# Side-chain replacements in a minibinder against a 3-keto-disaccharide hydrolase domain

The target is a 3-keto-disaccharide hydrolase domain-containing protein from the PVC group.

Target sequence: MYIRTFLSLSFVSLSLGHSPVCAVESAEWISLFDGKSLAGWTPAKENQGSCRVEDGTLVLGGGDRCHLFYTGEVGNHDFKNFQLKLKVMTKPNANSGVYVHVKYQETGWPDSGYEVQVNNSHEDWRKTGSIYGIQDIKESPAQDNEWFEYLITVDGKKITVEVDGKVINEFTETGEMPHLKDSPERKLSSGTIALQAHDPGSTVYYKDIEIKLLP

Starting binder sequence: DEEFKKFFKENLKKQFPDLSEESAEEVWEMFKDDRDMKNFREQLEDIIEEGEENGKGLDDEVQEELQEVTKKVLKRMMARYKWYKRKQKLQQ

Here is the predicted structure of the unmutated complex.
Amino acid sequence: MYIRTFLSLSFVSLSLGHSPVCAVESAEWISLFDGKSLAGWTPAKENQGSCRVEDGTLVLGGGDRCHLFYTGEVGNHDFKNFQLKLKVMTKPNANSGVYVHVKYQETGWPDSGYEVQVNNSHEDWRKTGSIYGIQDIKESPAQDNEWFEYLITVDGKKITVEVDGKVINEFTETGEMPHLKDSPERKLSSGTIALQAHDPGSTVYYKDIEIKLLP
Amino acid sequence: DEEFKKFFKENLKKQFPDLSEESAEEVWEMFKDDRDMKNFREQLEDIIEEGEENGKGLDDEVQEELQEVTKKVLKRMMARYKWYKRKQKLQQ
């Protein structure tokens, strides 16, 4: 029975003492990370030791480039409209990223979807909150060695990025994006989530990874 | 192009003087088409262009910025190269 579906419309339309719950509405946060294993996550086919779990966190670092893709059962790992919430902590000089609408890719930098950058003190000028290489942030809103919360909303053709409750970036994809000529898969459509292990000098921690599906 | 490759390898050997020509070439081949190499080139070009637009040219401040960016990027690429070389040894 759909309890949430009936709250505003009928309120007791069906019987109940209970309501159906066979389709959980997009208003619920669903965990993508169990805090103890890589269950539901598939690393790329390179440098897999760069992606691991330690002390309740996903650790991206300590080895060279590897992207860690969500391939579990939530949303059949194919998300279109959603809010993604996660906590991130960077070590000094670290680079990472959160991909949305991405397709599993065995090697290299993912060609699909968009990357929401994680970079508080790395030498790349594109900082935390950037839509990498498309609409970038020059000054990081967060600090190394401190947890911050990303809230990433993808709805239609728009990506909104919040850091600790503050909107840092709002990007709207238009019908003609210049980058599509050389990067045809750098677009909004649907796909999964990925986390980046950038290089051996970059260590970034992720935890409390949750998604709320939107219609 | 060949000019940027020469710049890259010369600065790499300057920063890591024990690096052989063969290893410097190997580093270039490993990263020449990588996103980090493209970003490096663009960042250097942007620093130079900004210096010209502000009337500074290649004054001491611009030169220091170019050197700092180059030093950090090459250190990171060398760390990546050493990672792959160590990985190759462990798999033998």

Every structure and every effect on binding described here is a computed prediction, not a measurement.

## W83M

What happens when Trp83, in the binder's fourth helix, becomes methionine?

The design ranks better than the starting binder. Tryptophan lies against the target's Gly63, Asp64 and Pro200 and hydrogen-bonds to its Asn47. Methionine gives up that bond but keeps the packing, and the binder's Arg80 gains contact with target Pro200. A slimmer, flexible side chain may fit these loops more easily. This design becomes the template, the best so far, on which further replacements are made.

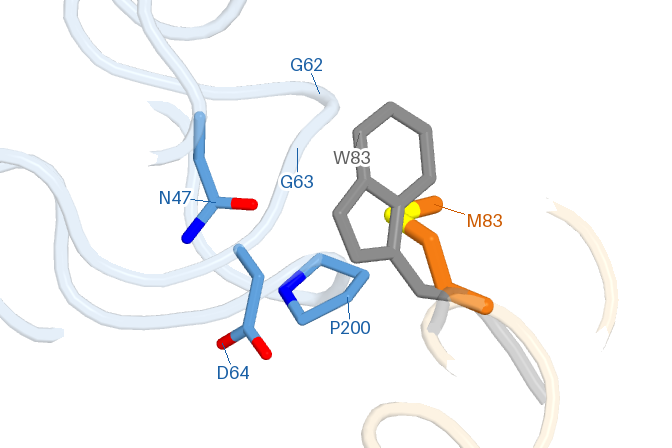
W83M beside target Asn47, Gly63, Asp64 and Pro200, with the old side chain in gray, the new one in orange and target residues in blue. Each close-up shows one of several predicted models, with close polar atoms joined by dashes; a bond that most other predictions lack is treated as absent in the text.

## D34W

How does the binder fare with tryptophan in place of its loop residue Asp34?

It ranks far worse than the template. Aspartate forms a salt bridge with target Arg65, and it both touches and hydrogen-bonds to target Trp109. With tryptophan, no reliable binding arrangement is predicted. The lost negative charge, the added bulk or both could be responsible, and Asp34 stays.

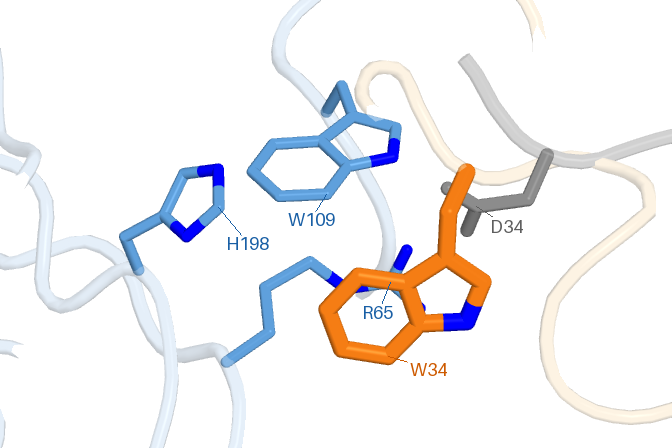
D34W with target Arg65, Trp109 and His198.

## R80E

What does reversing the charge of Arg80, in binder helix 4, do?

The modelled interface deteriorates sharply. Arginine rests against the target's Asp64, Asp199 and Pro200 and forms a salt bridge with Asp64, although the target's positive Arg65 is close by. The glutamate design cannot be placed with confidence, plausibly because it removes that bridge and brings a negative charge between aspartates. The template keeps Arg80.

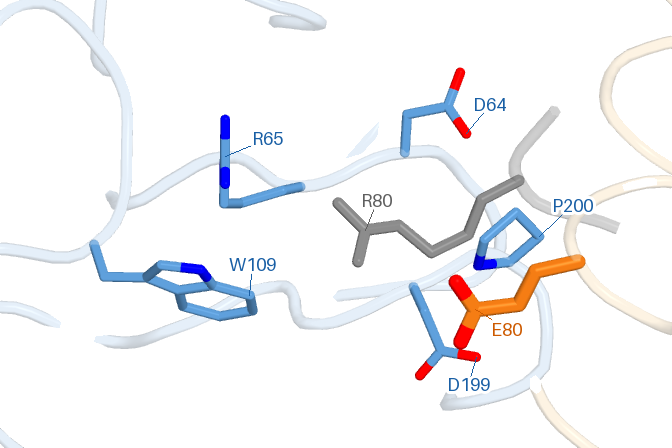
R80E among target Asp64, Arg65, Asp199 and Pro200.

## N39D/V73F

What follows from pairing aspartate at binder position 39, in helix 3, with phenylalanine at position 73, in helix 4?

The pair is predicted to be severely damaging and is not kept. In the template, Asn39 hydrogen-bonds to target Tyr132, and Val73 sits against target Glu123. The new design has no dependable pose. An extra negative charge near an acidic target loop could be unfavorable, as could a bulky ring, but the two effects cannot be separated.

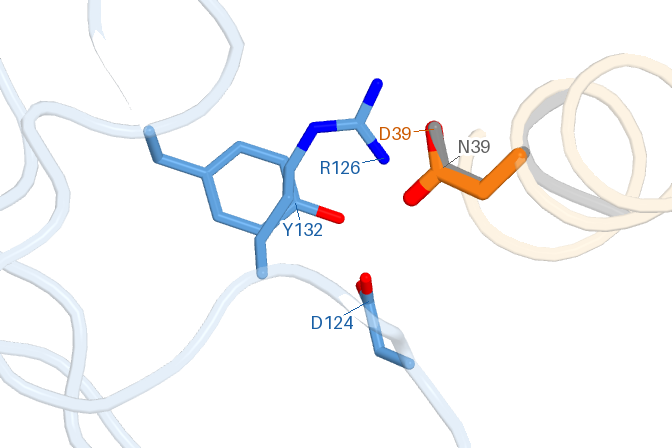
N39D, overlaid on the template's pose, near target Asp124, Arg126 and Tyr132.

## R80K

How does lysine compare with arginine at binder position 80?

It is far inferior by the score, so arginine remains. Lysine could in principle pair with target Asp64, yet the prediction no longer settles on a complex. Positive charge alone therefore seems insufficient. Arginine's longer reach and flat guanidinium group probably matter for spanning the target's Asp64, Asp199 and Pro200.

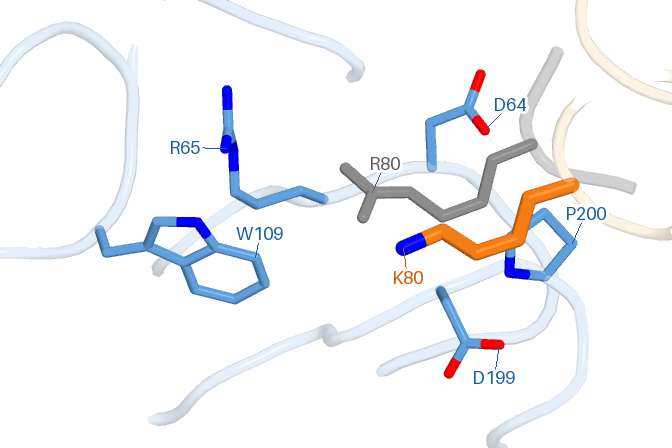
R80K with target Asp64, Arg65, Asp199 and Pro200.

## K71E/L74G

What is the effect of turning Lys71 into glutamate and Leu74 into glycine in binder helix 4?

The modelled interface improves. Neither position has a consistent contact with the target, before or after, although the binder's Gln43 now leans on target Trp125. The contacts do not really explain the gain, and neither replacement can be credited alone. Both enter the template.

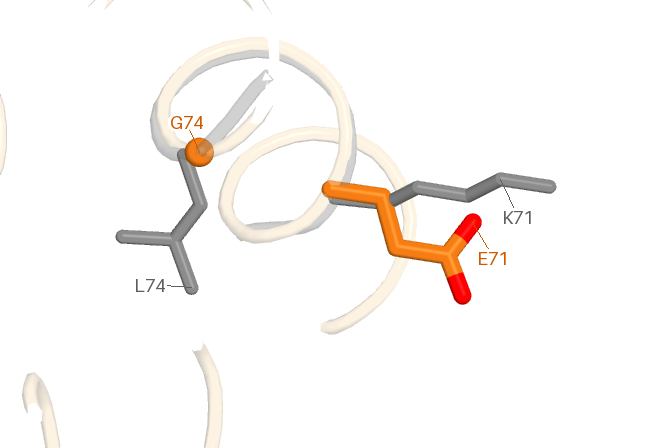
K71E/L74G on the binder, with no target residue near enough to be drawn.

## R35N

Where does a design with asparagine in place of Arg35, in binder helix 3, rank?

It ranks far worse and is set aside. Arginine lies against the target's aromatic Trp109 and Tyr132 while forming a salt bridge with its Glu115. Asparagine, short and neutral, presumably cannot do both jobs, and the binder's placement becomes uncertain.

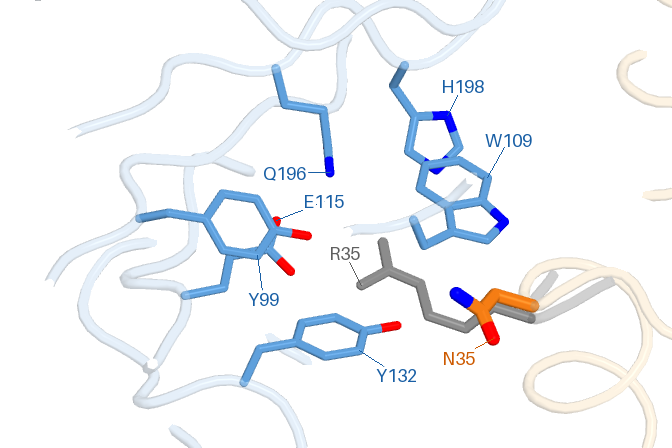
R35N, superimposed on the template's pose, with target Trp109, Glu115 and Tyr132.

## K87Q

What comes of exchanging Lys87, in binder helix 4, for glutamine?

The replacement is predicted to be tolerated, ranking about level with the template. Lysine hydrogen-bonds to target Asn47, whereas glutamine only grazes it, which suggests that this bond contributes little. The template is unchanged.

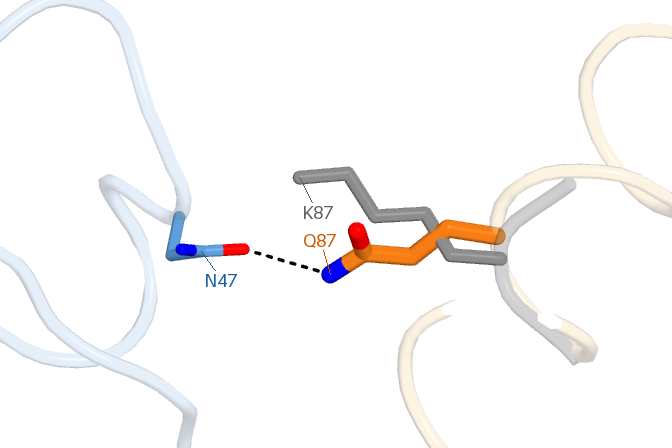
K87Q next to target Asn47.

## R35Y/R76N

How does the binder respond when Arg35 becomes tyrosine and Arg76, in helix 4, becomes asparagine?

The design is greatly inferior by the score. In the template, Arg35 engages target Trp109, Tyr132 and Glu115. Arg76 forms salt bridges with target Glu123 and Asp199, and hydrogen-bonds to target His122 and the backbone of Asn93. Without these arginines no trustworthy complex emerges, probably because neutral side chains cannot sustain the charge pairing. The share due to each is unknown, and both arginines stay.

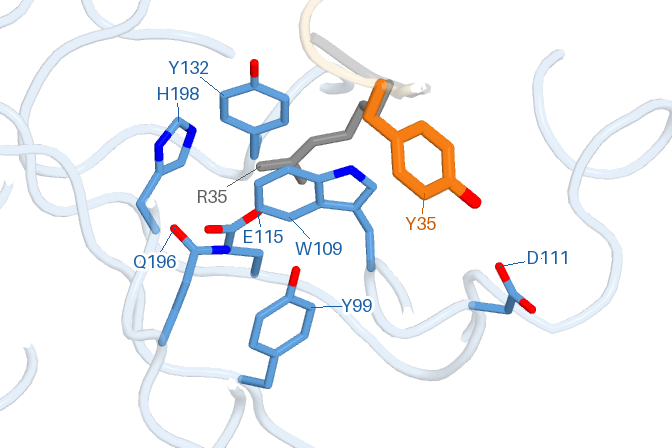
R35Y, laid over the template's pose, among target Trp109, Glu115 and Tyr132.

## Q43R/R80E

What if arginine replaces Gln43 in binder helix 3 while glutamate replaces Arg80?

This combination ranks far worse and is dropped. Gln43 hydrogen-bonds to the backbone of target Glu123 and touches target Trp125, while Arg80 pairs with target Asp64. The new complex is too uncertain for its contacts to be read. R80E is very damaging by itself on an earlier template and could account for the result, so little can be concluded about Q43R.

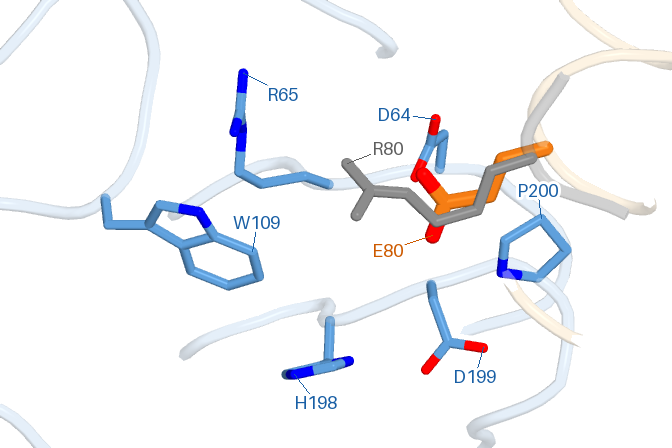
R80E, overlaid on the template's pose, with target Asp64, Arg65, Asp199 and Pro200.

## N39M

How does methionine perform in place of the binder's Asn39?

It is predicted to be advantageous. The hydrogen bond from asparagine to target Tyr132 gives way to packing against the same residue. A flexible, nonpolar side chain may suit the neighborhood of this ring better than a small polar one. Met39 joins the template.

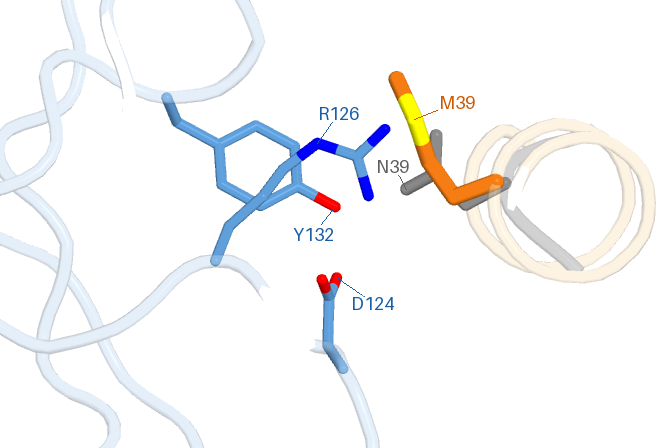
N39M near target Asp124, Arg126 and Tyr132.

## R35K

What results from putting lysine at binder position 35?

The modelled interface deteriorates greatly. Lysine still touches target Trp109, but it loses arginine's contact with target Tyr132 and the salt bridge to Glu115. Elsewhere, the binder's Met83 loses contact with target Asp64. As at position 80, arginine's shape appears to matter along with its charge, and Arg35 is retained.

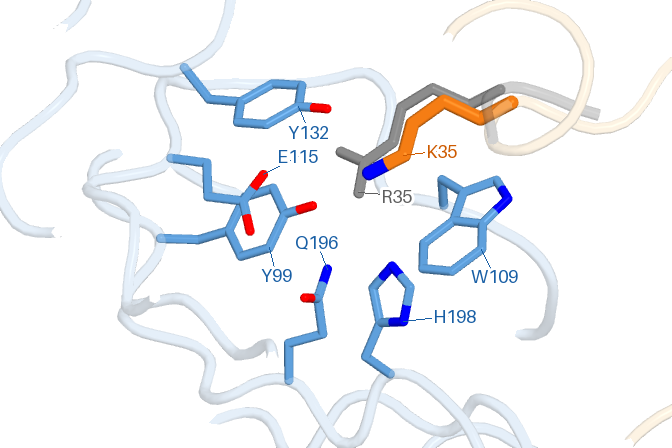
R35K with target Trp109, Glu115 and Tyr132.

## V69L

What does lengthening Val69 to leucine, in binder helix 4, bring about?

The design is superior by the score and becomes the template. Valine has no persistent contact with the target, whereas leucine reaches target Glu123. The binder's Ala79 also comes to rest on target Pro200. The longer side chain probably fills a small gap between the proteins.

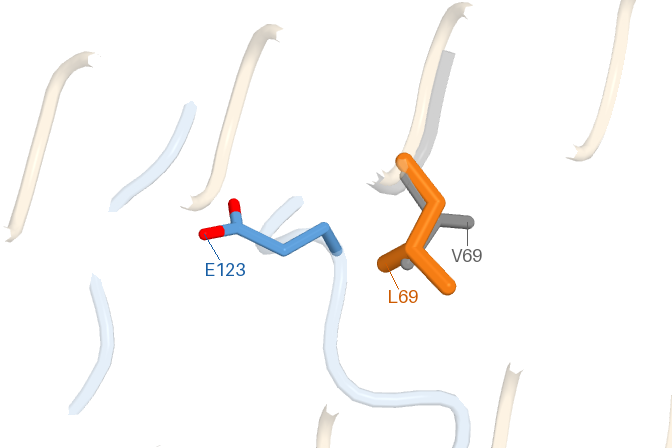
V69L beside target Glu123.

## R80H

How does the design rank with histidine at binder position 80?

It ranks far worse, and Arg80 stays. Arginine's contacts with target Asp64, Asp199 and Pro200 give way to a complex with no well-defined arrangement. Histidine is shorter and mostly uncharged, so this result, like those for glutamate and lysine, suggests a need for arginine's combination of reach, shape and charge.

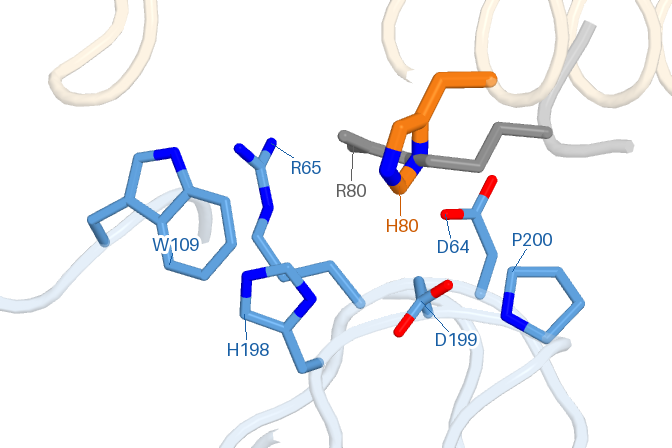
R80H among target Asp64, Arg65, Asp199 and Pro200.

## K87Q with Met39 and Leu69

What does glutamine at binder position 87 do now that the template carries Met39 and Leu69?

The ranking is essentially unchanged. Once more, lysine's hydrogen bond to target Asn47 shrinks to a glancing contact at no evident cost. The template keeps Lys87.

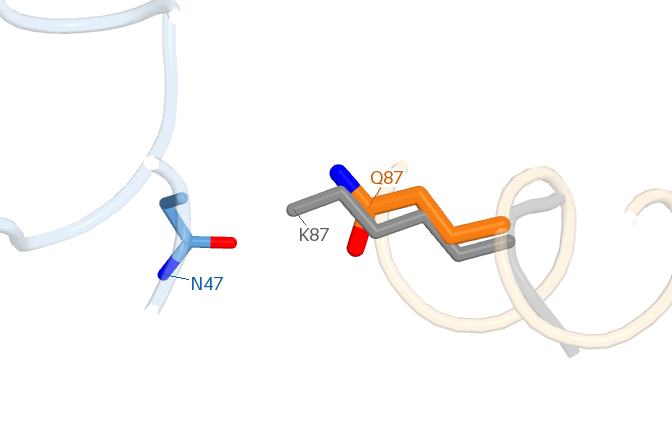
K87Q with target Asn47.

## What the predictions favor

The best design overall carries N39M/V69L/K71E/L74G/W83M. It ranks far better than the starting binder, and its interface is predicted with confidence.

Its sequence: DEEFKKFFKENLKKQFPDLSEESAEEVWEMFKDDRDMKMFREQLEDIIEEGEENGKGLDDEVQEELQELTEKVGKRMMARYKMYKRKQKLQQ

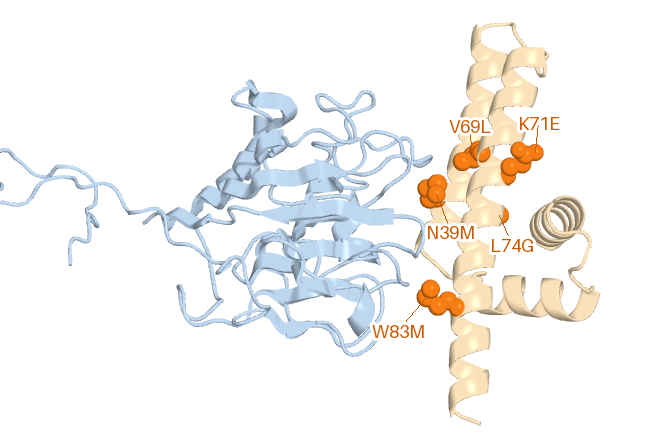
The whole final complex, with the target in pale blue, the binder in pale orange and side chains that differ from the start as orange spheres.

The predictions favor a binder that meets this largely loop-built site with arginines. Binder Arg35 lies against target Trp109 and Tyr132 and pairs with Glu115, while binder Arg80 pairs with target Asp64. Binder Arg76, which bridges target Glu123 and Asp199, also looks important, though it is never replaced alone. At binder position 34, aspartate suits the target's Arg65 and Trp109.

Around these charged residues, flexible nonpolar side chains are preferred: Met83 against target Gly63 and Pro200, Leu69 against target Glu123, and Met39, which first touches target Tyr132 but lies against Asp124 in the final model. Binder Glu71 and Gly74 are favored as a pair for unclear reasons, and position 87 accepts lysine or glutamine.

The predictions argue against tryptophan at binder position 34, against the N39D/V73F combination, and against giving up Arg35 or Arg80, even for a lysine of the same charge.